The most distinctive residue at this site is an arginine, a positive charge set in a largely hydrophobic stretch of helix. It belongs to the target, a DUF3307 domain-containing protein from Saccharopolyspora, shown here as a sequence that may be a single domain. All structures and binding effects below are calculated, and none has been measured.

Target sequence: MVTTITIIAVYLAMRIGHDTGDHPVQTGWQAANKGHDWRALLGHVGTYTVCTSALVLLAGLLPDVEYSPLGFVLGQVFSAATHVVIDRRPWFATAMSVIGKAEFYRLGAPRPGRDDNPSLGTGAYALDQWAHRVCLAAASVITATI

Starting binder, a 78-residue minibinder: DDDDEEEEDLEYRLENLGPSFKFQMIMSFFIGQFLIDLAEESGDPKAVELAKQVMLFMLASTILEFIQQREEIIESAQ

Structure prediction before any mutation:
């Protein structure tokens, strides 16, 4: 009962925090460089984690939402760690190739000598968002069950 | 020939948008349905209502993102 509604509420909070951290909070420099620059990546994951943590704490103010401090910490650590792995461009591209998604990953990929947007209508963006959303669901389960 | 290349550029971007959108809709439905099933098994009507609202939120935001991406692609070709 309480565990189930907590999973769902924390997932919503994590999703809103993710969208906040990836769009208005993320700097243009972080977005452009996080795939190959550890400073940009860790800076982004840091601010991302602040956004998700704040939203999950707000969700915890709701009367039916209950999670332990350990569950909160482990959920946020899991979310931060998986965010690093997914946003690390060579690691994620390799992972997608291993599971047989290399062709999908390349759909709409930036063409050499063109000013293509790598996040606009690409298979890489779709797989990136899928991976983030699955990991947010897992983090919400960790938060609510531990 | 330059005109042909510009038309193919727009088509390239728009054709790839559909498969990306379909994948994101399927994933939003999958996650949302998982939450609804979990809530129904719990027997808590508040959890069921919240899970349904979360699914609607995810589906709506996916559709809005598709619309925004399509508009940006069309504008970038002008």

The arginine is target Arg15. The site runs from the hydrophobic residues around target Ile8 and Tyr11, past Arg15, Arg133 and Trp130, to a loop carrying Arg111, Arg114 and Leu120. The binder presents two helices to it. Each trial mutates the incumbent, the leading binder at that point, and mutations are carried forward only when the variant replaces it.

## Trial 1

Tyr12Leu/Leu38Val/Ser61Asp/Gln69Asp comes out far behind in the prediction. In the incumbent, binder Tyr12 and Gln69 hydrogen-bond to the backbone of the target loop, Leu38 lies against target Thr4 and Ile7, and Ser61 bonds to target Arg15. The variant cannot be placed reliably, so the damaging change is unidentified.

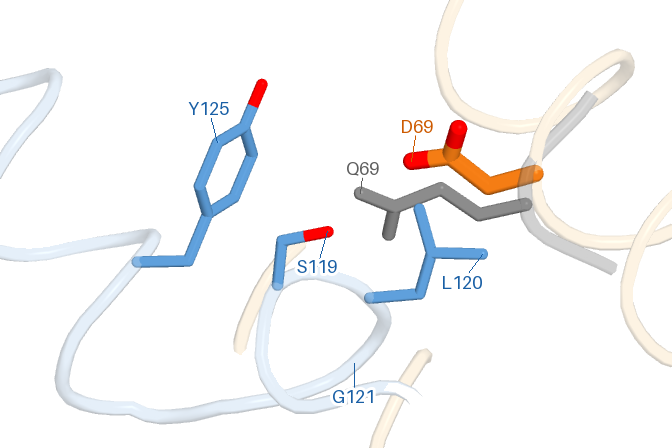
Gln69Asp near target Ser119, Leu120, Gly121 and Tyr125, with the old side chain gray, the new one orange and target residues blue. These views use one predicted model apiece and draw its polar contacts as dashes; a bond that most other predictions lack is treated as absent in the text.

## Trial 2

Predicted affinity falls with Phe23Met/Ile31Val/Gln69Val. Binder Met23 keeps the phenylalanine's target partners, Phe104, Ala126, Leu127 and Trp130, though a flexible chain may fill that space less well than a ring. Val31 no longer reaches target Arg133, and Val69 cannot form the glutamine's hydrogen bonds to the target backbone at Ser119 and Gly121. Any of these could contribute.

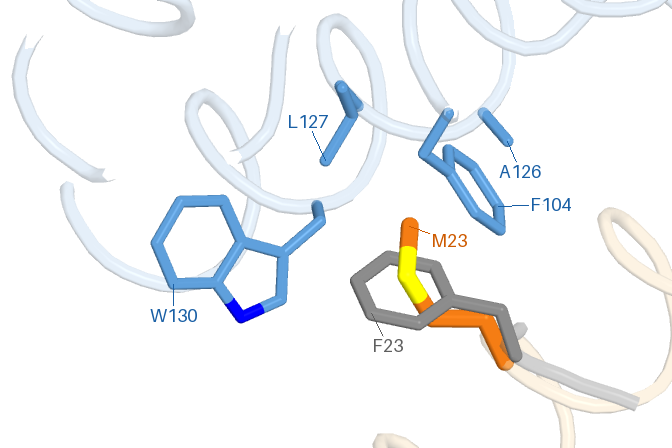
Phe23Met among target Phe104, Ala126, Leu127 and Trp130.

## Trial 3

Gln24Lys is predicted to diminish binding sharply. Binder Gln24, in the first helix, rests against target Ala126, while the lysine variant yields no trustworthy complex. Repulsion from nearby target Arg133 is a plausible cause.

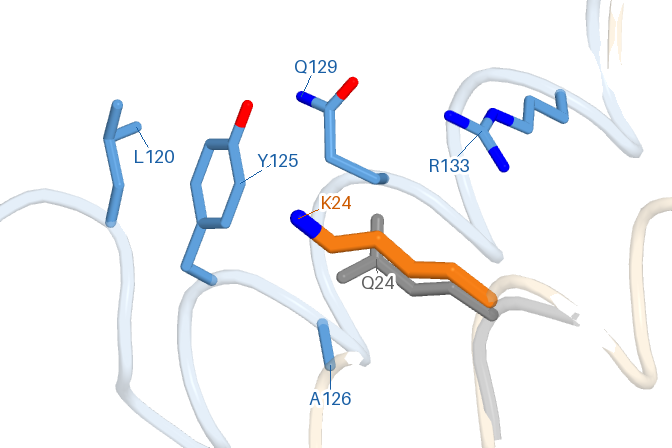
Gln24Lys near target Tyr125, Ala126, Gln129 and Arg133.

## Trial 4

With Ser28Asp/Leu35Phe/Val54Thr, computed binding goes up, and the variant becomes the incumbent. Binder Ser28 only grazed target Arg133, whereas Asp28 forms salt bridges with both Arg15 and Arg133. The larger Phe35 adds target Ile7 to the leucine's contacts with Ile8 and Tyr11. Thr54 keeps target Tyr11 but loses Leu12. Charge pairing and broader hydrophobic coverage both offer explanations, and neither is isolated.

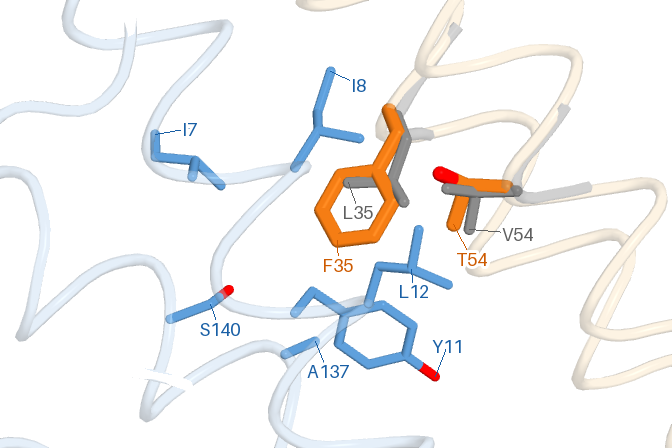
Leu35Phe and Val54Thr beside target Ile7, Ile8, Tyr11 and Leu12.

## Trial 5

Asp9Asn/Arg13Pro/Asp28Tyr is expected to be a weaker binder. Binder Asn9 retains only hydrogen bonds to target Arg111 and Arg114, where aspartate made salt bridges. Tyr28 likewise trades the salt bridges with target Arg15 and Arg133 for neutral contacts with Arg133 and Gln129. Pro13 gives up a salt bridge to target Asp116 and may strain the first helix. Lost charge pairing is a likely common cause.

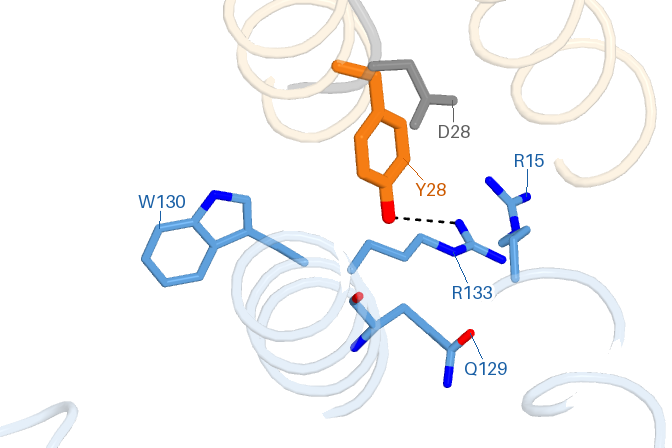
Asp28Tyr near target Arg15, Gln129, Trp130 and Arg133.

## Trial 6

Ala51Glu causes a steep fall in predicted affinity. Binder Ala51, in the second helix, sits just within reach of target Ile8, and no dependable pose emerges with glutamate. This hydrophobic spot probably has little room for a longer side chain, particularly a charged one.

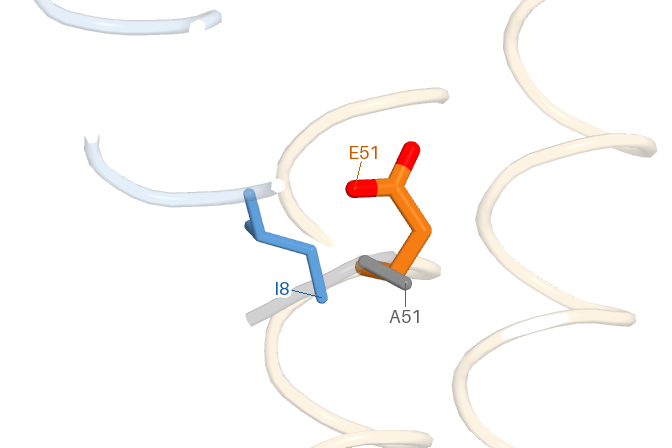
Ala51Glu beside target Ile8.

## Trial 7

Leu17Asn/Leu38Tyr/Met58Ser comes out behind in the prediction. Binder Asn17 still meets target Gly121, and Tyr38 reaches target Ile7 as well as Thr4. Ser58 hydrogen-bonds to target Arg15 but gives up the methionine's packing against Tyr11 and Arg15, so it may be too short. The salt bridge between binder Glu65 and target Arg133 also disappears.

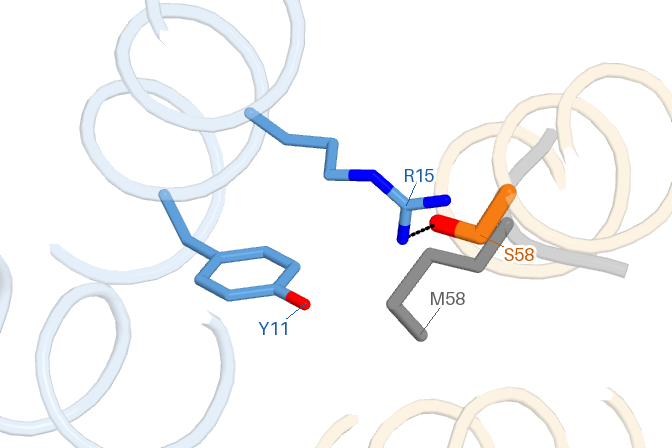
Met58Ser beside target Tyr11 and Arg15.

## Trial 8

Computed binding goes down sharply for Asn16Asp/Pro19Ala/Asp44Glu/Ala51Leu. In the incumbent, binder Asn16 contacts target Gly108, Pro19 skims Phe104 and Leu107, and Asp44 bonds to the backbone of Met1. The variant's placement is too uncertain to give new contacts. Crowding of target Ile8 by Leu51 would agree with trial 6, but the other mutations cannot be excluded.

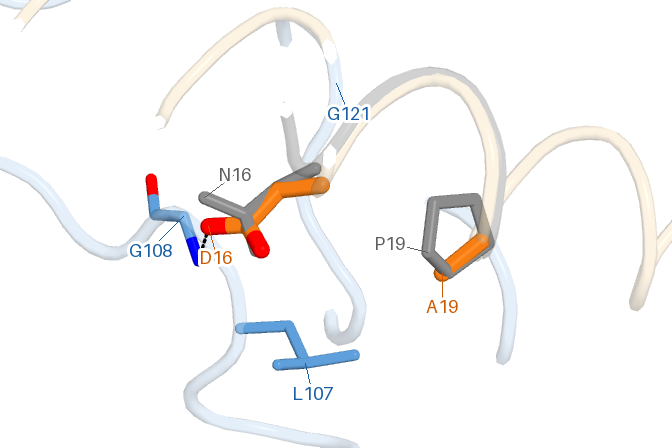
Asn16Asp and Pro19Ala near target Leu107, Gly108 and Gly121.

## Trial 9

Met58Gln is predicted to boost binding and is carried forward. Where methionine simply leaned against target Tyr11 and Arg15, glutamine hydrogen-bonds to both. Binder Thr62 also gains a bond to Arg15, and Phe35 reaches target Ala137. In this setting an amide with roughly methionine's reach seems to suit the polar tips of the tyrosine and arginine, which the short serine of trial 7 did not span.

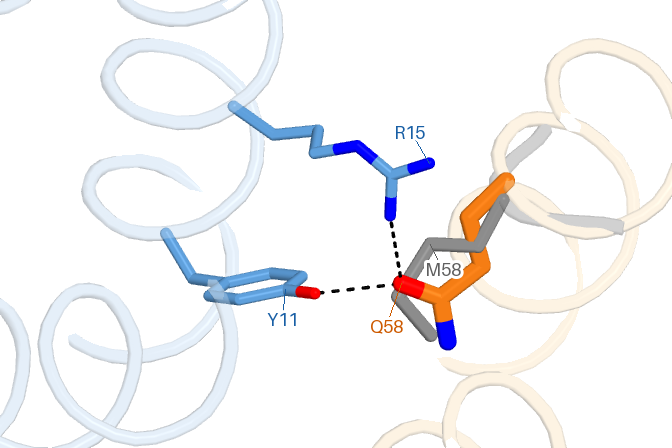
Met58Gln beside target Tyr11 and Arg15.

## Trial 10

Predicted affinity rises with Arg13Lys/Phe29Ser/Phe30Lys/Thr62Val, which becomes the incumbent. Binder Arg13 lay close to the like charge of target Arg111, whereas Lys13 settles against target Asp116. Positions 29 and 30 turn polar without engaging the target before or after, and Val62 loses the threonine's bond to target Arg15. Reduced repulsion may help, but the contacts do not clearly explain the gain.

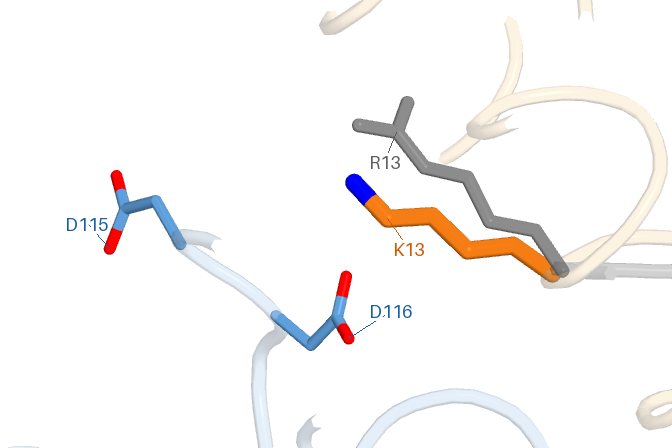
Arg13Lys near target Asp115 and Asp116.

## Trial 11

Glu5Thr/Ala47Lys/Phe57Ile/Ile73Arg is expected to be a much weaker binder. Binder Thr5 loses the salt bridge to target Arg114, and Ile57 loses the ring's contacts with target Leu12, Arg15 and Ile16. Lys47 meets target Thr4 instead of Ile5, while Arg73 replaces packing against target Leu120 with a bond to its backbone. Hydrophobic contact is given up in several places, which probably adds up.

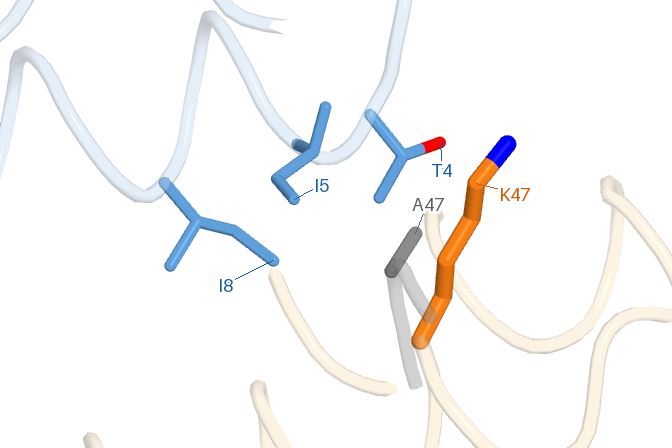
Ala47Lys near target Thr4, Ile5 and Ile8.

## Trial 12

Tyr12Val/Lys13Asn/Ser42Tyr finishes far behind in the prediction. Binder Val12 still touches target Arg111, but lacks the tyrosine's contact with Gly108 and its bond to the Ala109 backbone. Asn13 only brushes target Asp116, and Tyr42 makes less contact with target Thr4 than serine did. The hold on both ends of the site appears to loosen.

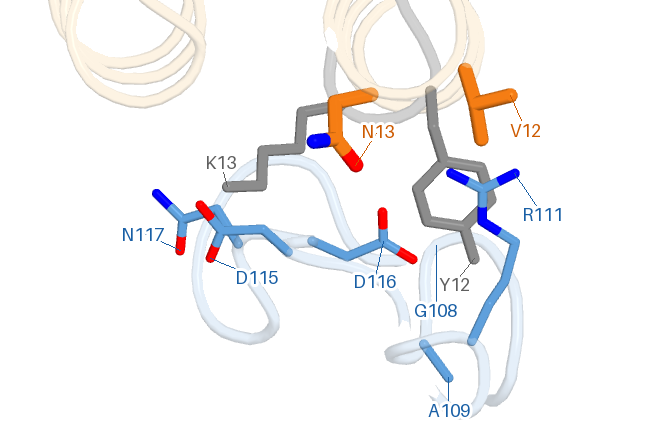
Lys13Asn and Tyr12Val near target Gly108, Ala109, Arg111 and Asp116.

## Trial 13

Asp9Thr/Phe35Lys/Ala39Gln brings a large drop in computed binding. No credible pose is obtained, so the explanation rests on the old contacts. Binder Asp9 paired with target Arg111 and Arg114, Phe35 covered Ile7, Ile8, Tyr11 and Ala137, and Ala39 lay just beside Thr4 and Ile8. Removing an acid from the basic loop and putting a charge on the hydrophobic patch could each be costly.

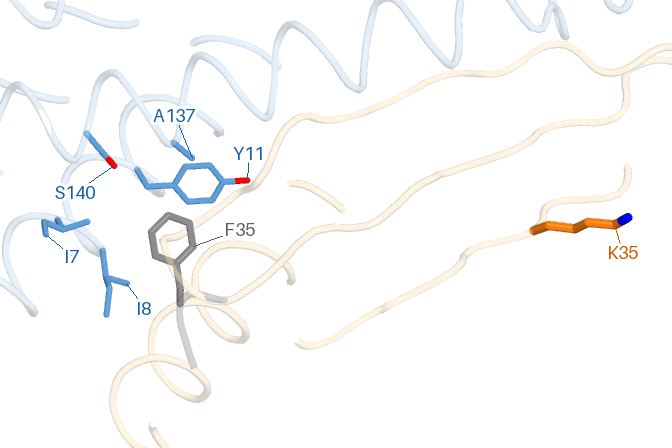
Phe35Lys, laid onto the earlier design's pose, near target Ile7, Ile8, Tyr11 and Ala137.

## Trial 14

For Ala47Leu/Leu50Phe/Glu72Ile, predicted affinity falls steeply. Binder Leu47 adds target Met1 and Thr4 to its contact with Ile5, Phe50 keeps target Ile8 while exchanging Ala9 for Leu12, and Ile72 stays against target Leu120. These contacts do not account for the loss. Extra bulk may shift the binder, since its Ser42 also parts from target Thr4.

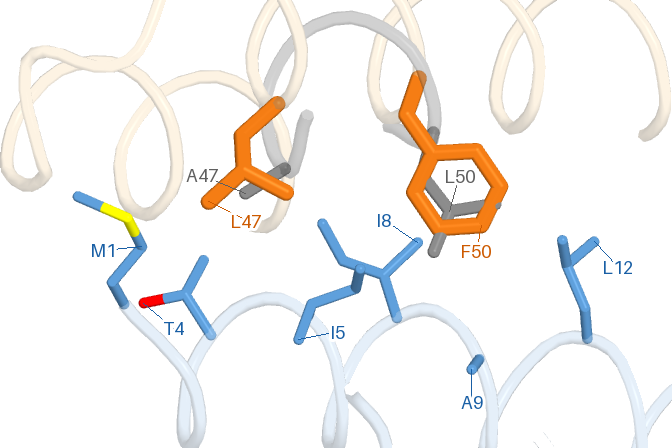
Leu50Phe and Ala47Leu along target Met1, Thr4, Ile5, Ile8, Ala9 and Leu12.

## Trial 15

Glu8His/Leu17Arg/Gln69Ser is predicted to diminish binding. Binder His8 loses a marginal contact with target Arg111, and Arg17 still meets target Gly121. Ser69 no longer bonds to the target backbone at Ser119 and Gly121, and binder Glu72 and Ile73 come away from target Leu120. As in trial 2, this suggests that the glutamine helps secure the loop.

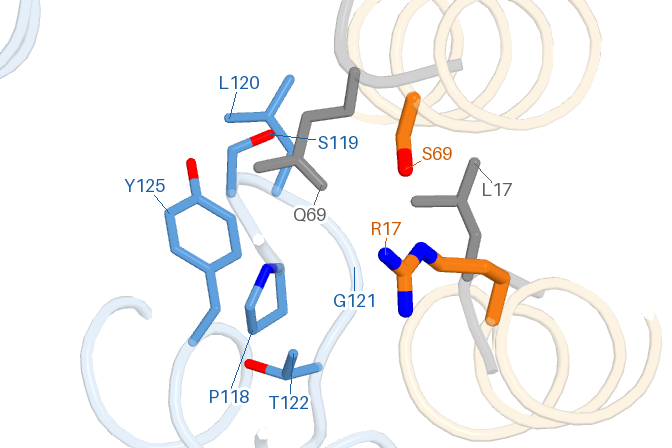
Gln69Ser and Leu17Arg near target Ser119, Leu120, Gly121 and Thr122.

## Trial 16

Phe23Leu/Leu38Asn/Glu65Lys comes out far behind in the prediction. Binder Leu23 fails to reach target Trp130, and the polar Asn38 withdraws from target Ile7 and mostly from Thr4. Lys65 forfeits the glutamate's hydrogen bond to target Tyr125 and salt bridge with Arg133. Each change removes a chemically well-matched contact, so the cost may be shared.

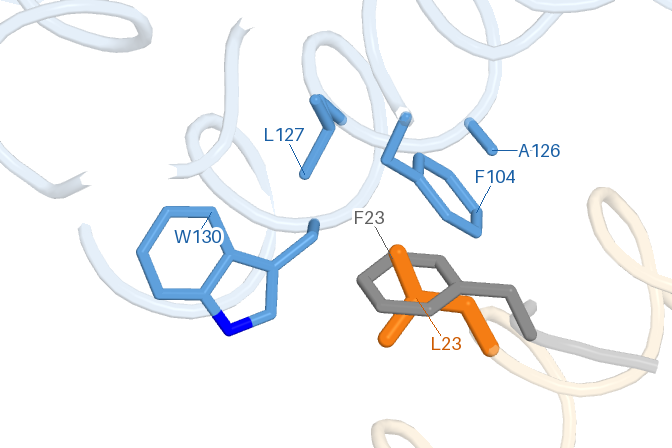
Phe23Leu among target Phe104, Ala126, Leu127 and Trp130.

## Trial 17

Glu5Arg/Gln24Glu/Ser61Gly leaves computed binding essentially unchanged, and the incumbent stays. Binder Glu24 keeps target Ala126 and gains a salt bridge with Arg133, consistent with the charge explanation for trial 3. Arg5 turns a salt bridge with target Arg114 into a like-charge encounter, although binder Glu8 takes over the pairing. Gly61 sheds only faint contacts. Gains and losses may cancel.

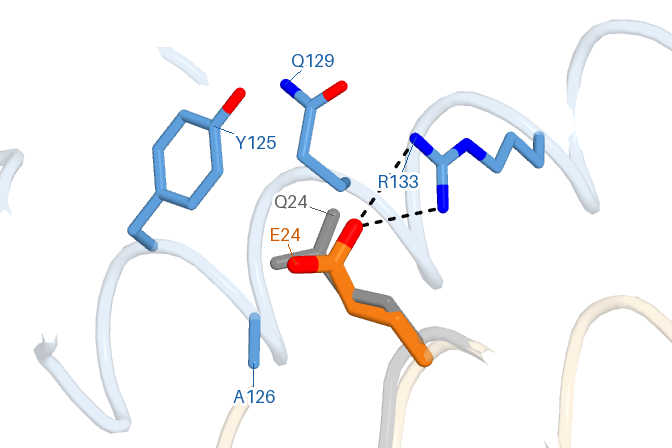
Gln24Glu near target Tyr125, Ala126, Gln129 and Arg133.

## Trial 18

Pro19Ala/Phe57Tyr/Ser76Gln is expected to be a stronger binder and replaces the incumbent. Binder Tyr57 preserves the ring's contacts with target Leu12, Arg15 and Ile16, and its hydroxyl adds a hydrogen bond to target Asp19. Ala19 remains peripheral but may favor the helix more than proline does, and Gln76 just reaches target Leu120. The gain comes despite binder Tyr12 losing its bond to the target backbone, and no single mutation can be credited.

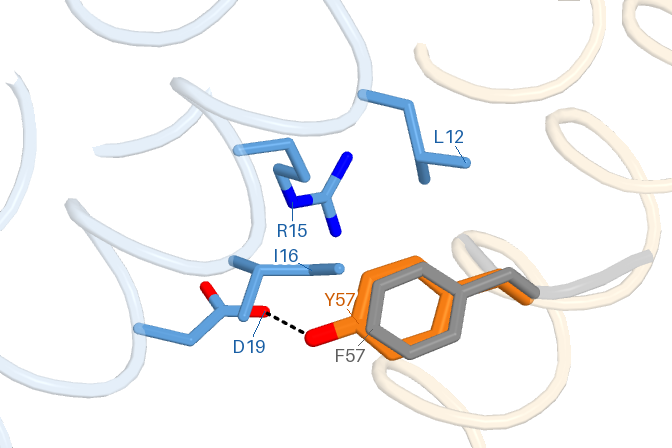
Phe57Tyr beside target Leu12, Arg15, Ile16 and Asp19.

## Trial 19

Predicted affinity holds about level with Met27Ser/Tyr57Phe/Gln58Met, so the incumbent is retained. Binder Ser27 still contacts target Trp130. Phe57 and Met58 lose the hydrogen bonds to target Asp19, Tyr11 and Arg15 but pack closely in the same region, and binder Gln24 gains a bond to target Arg133. The polar groups at 57 and 58 therefore seem dispensable in this combination, making the benefit seen in trial 9 dependent on context.

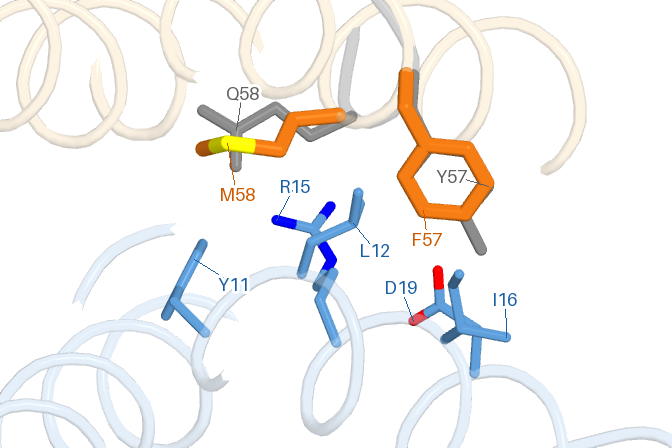
Tyr57Phe and Gln58Met near target Tyr11, Leu12, Arg15, Ile16 and Asp19.

## Final design

The best design is the trial 18 variant, which combines the mutations of trials 4, 9, 10 and 18. It comes out far ahead of the starting binder in the prediction, with a confidently modelled interface.

Final sequence: DDDDEEEEDLEYKLENLGASFKFQMIMDSKIGQFFIDLAEESGDPKAVELAKQTMLYQLASVILEFIQQREEIIEQAQ

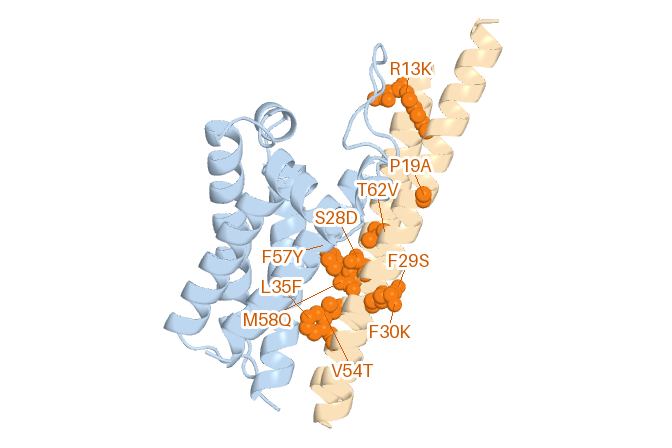
The whole final complex, with the target pale blue, the binder pale orange and side chains that differ from the start shown as orange spheres.

## What the target wants

The predictions favor acids facing the target's arginines: binder Asp28 at Arg15 and Arg133, and Asp9 at Arg111 and Arg114. They also favor aromatic rings on its hydrophobic patches: binder Phe35 over Ile7, Ile8 and Tyr11, Phe23 between Phe104 and Trp130, and tyrosine or phenylalanine at binder position 57 against Leu12 and Ile16.

Binder position 58 suits a long side chain that reaches target Tyr11 and Arg15, with glutamine preferred when tested alone. Binder Gln69 and Glu65 supply hydrogen bonds to the target loop backbone and Tyr125, while Tyr12, Leu38 and Ile73 provide packing toward the edges. Most of these preferences are inferred from mutations made together.

The clearest things to avoid, each predicted to be very costly alone, are lysine at binder position 24 and glutamate at 51. More tentatively, the predictions favor keeping binder positions 47 and 51 small, and keeping charge off the hydrophobic surface around target Ile5 and Ile8.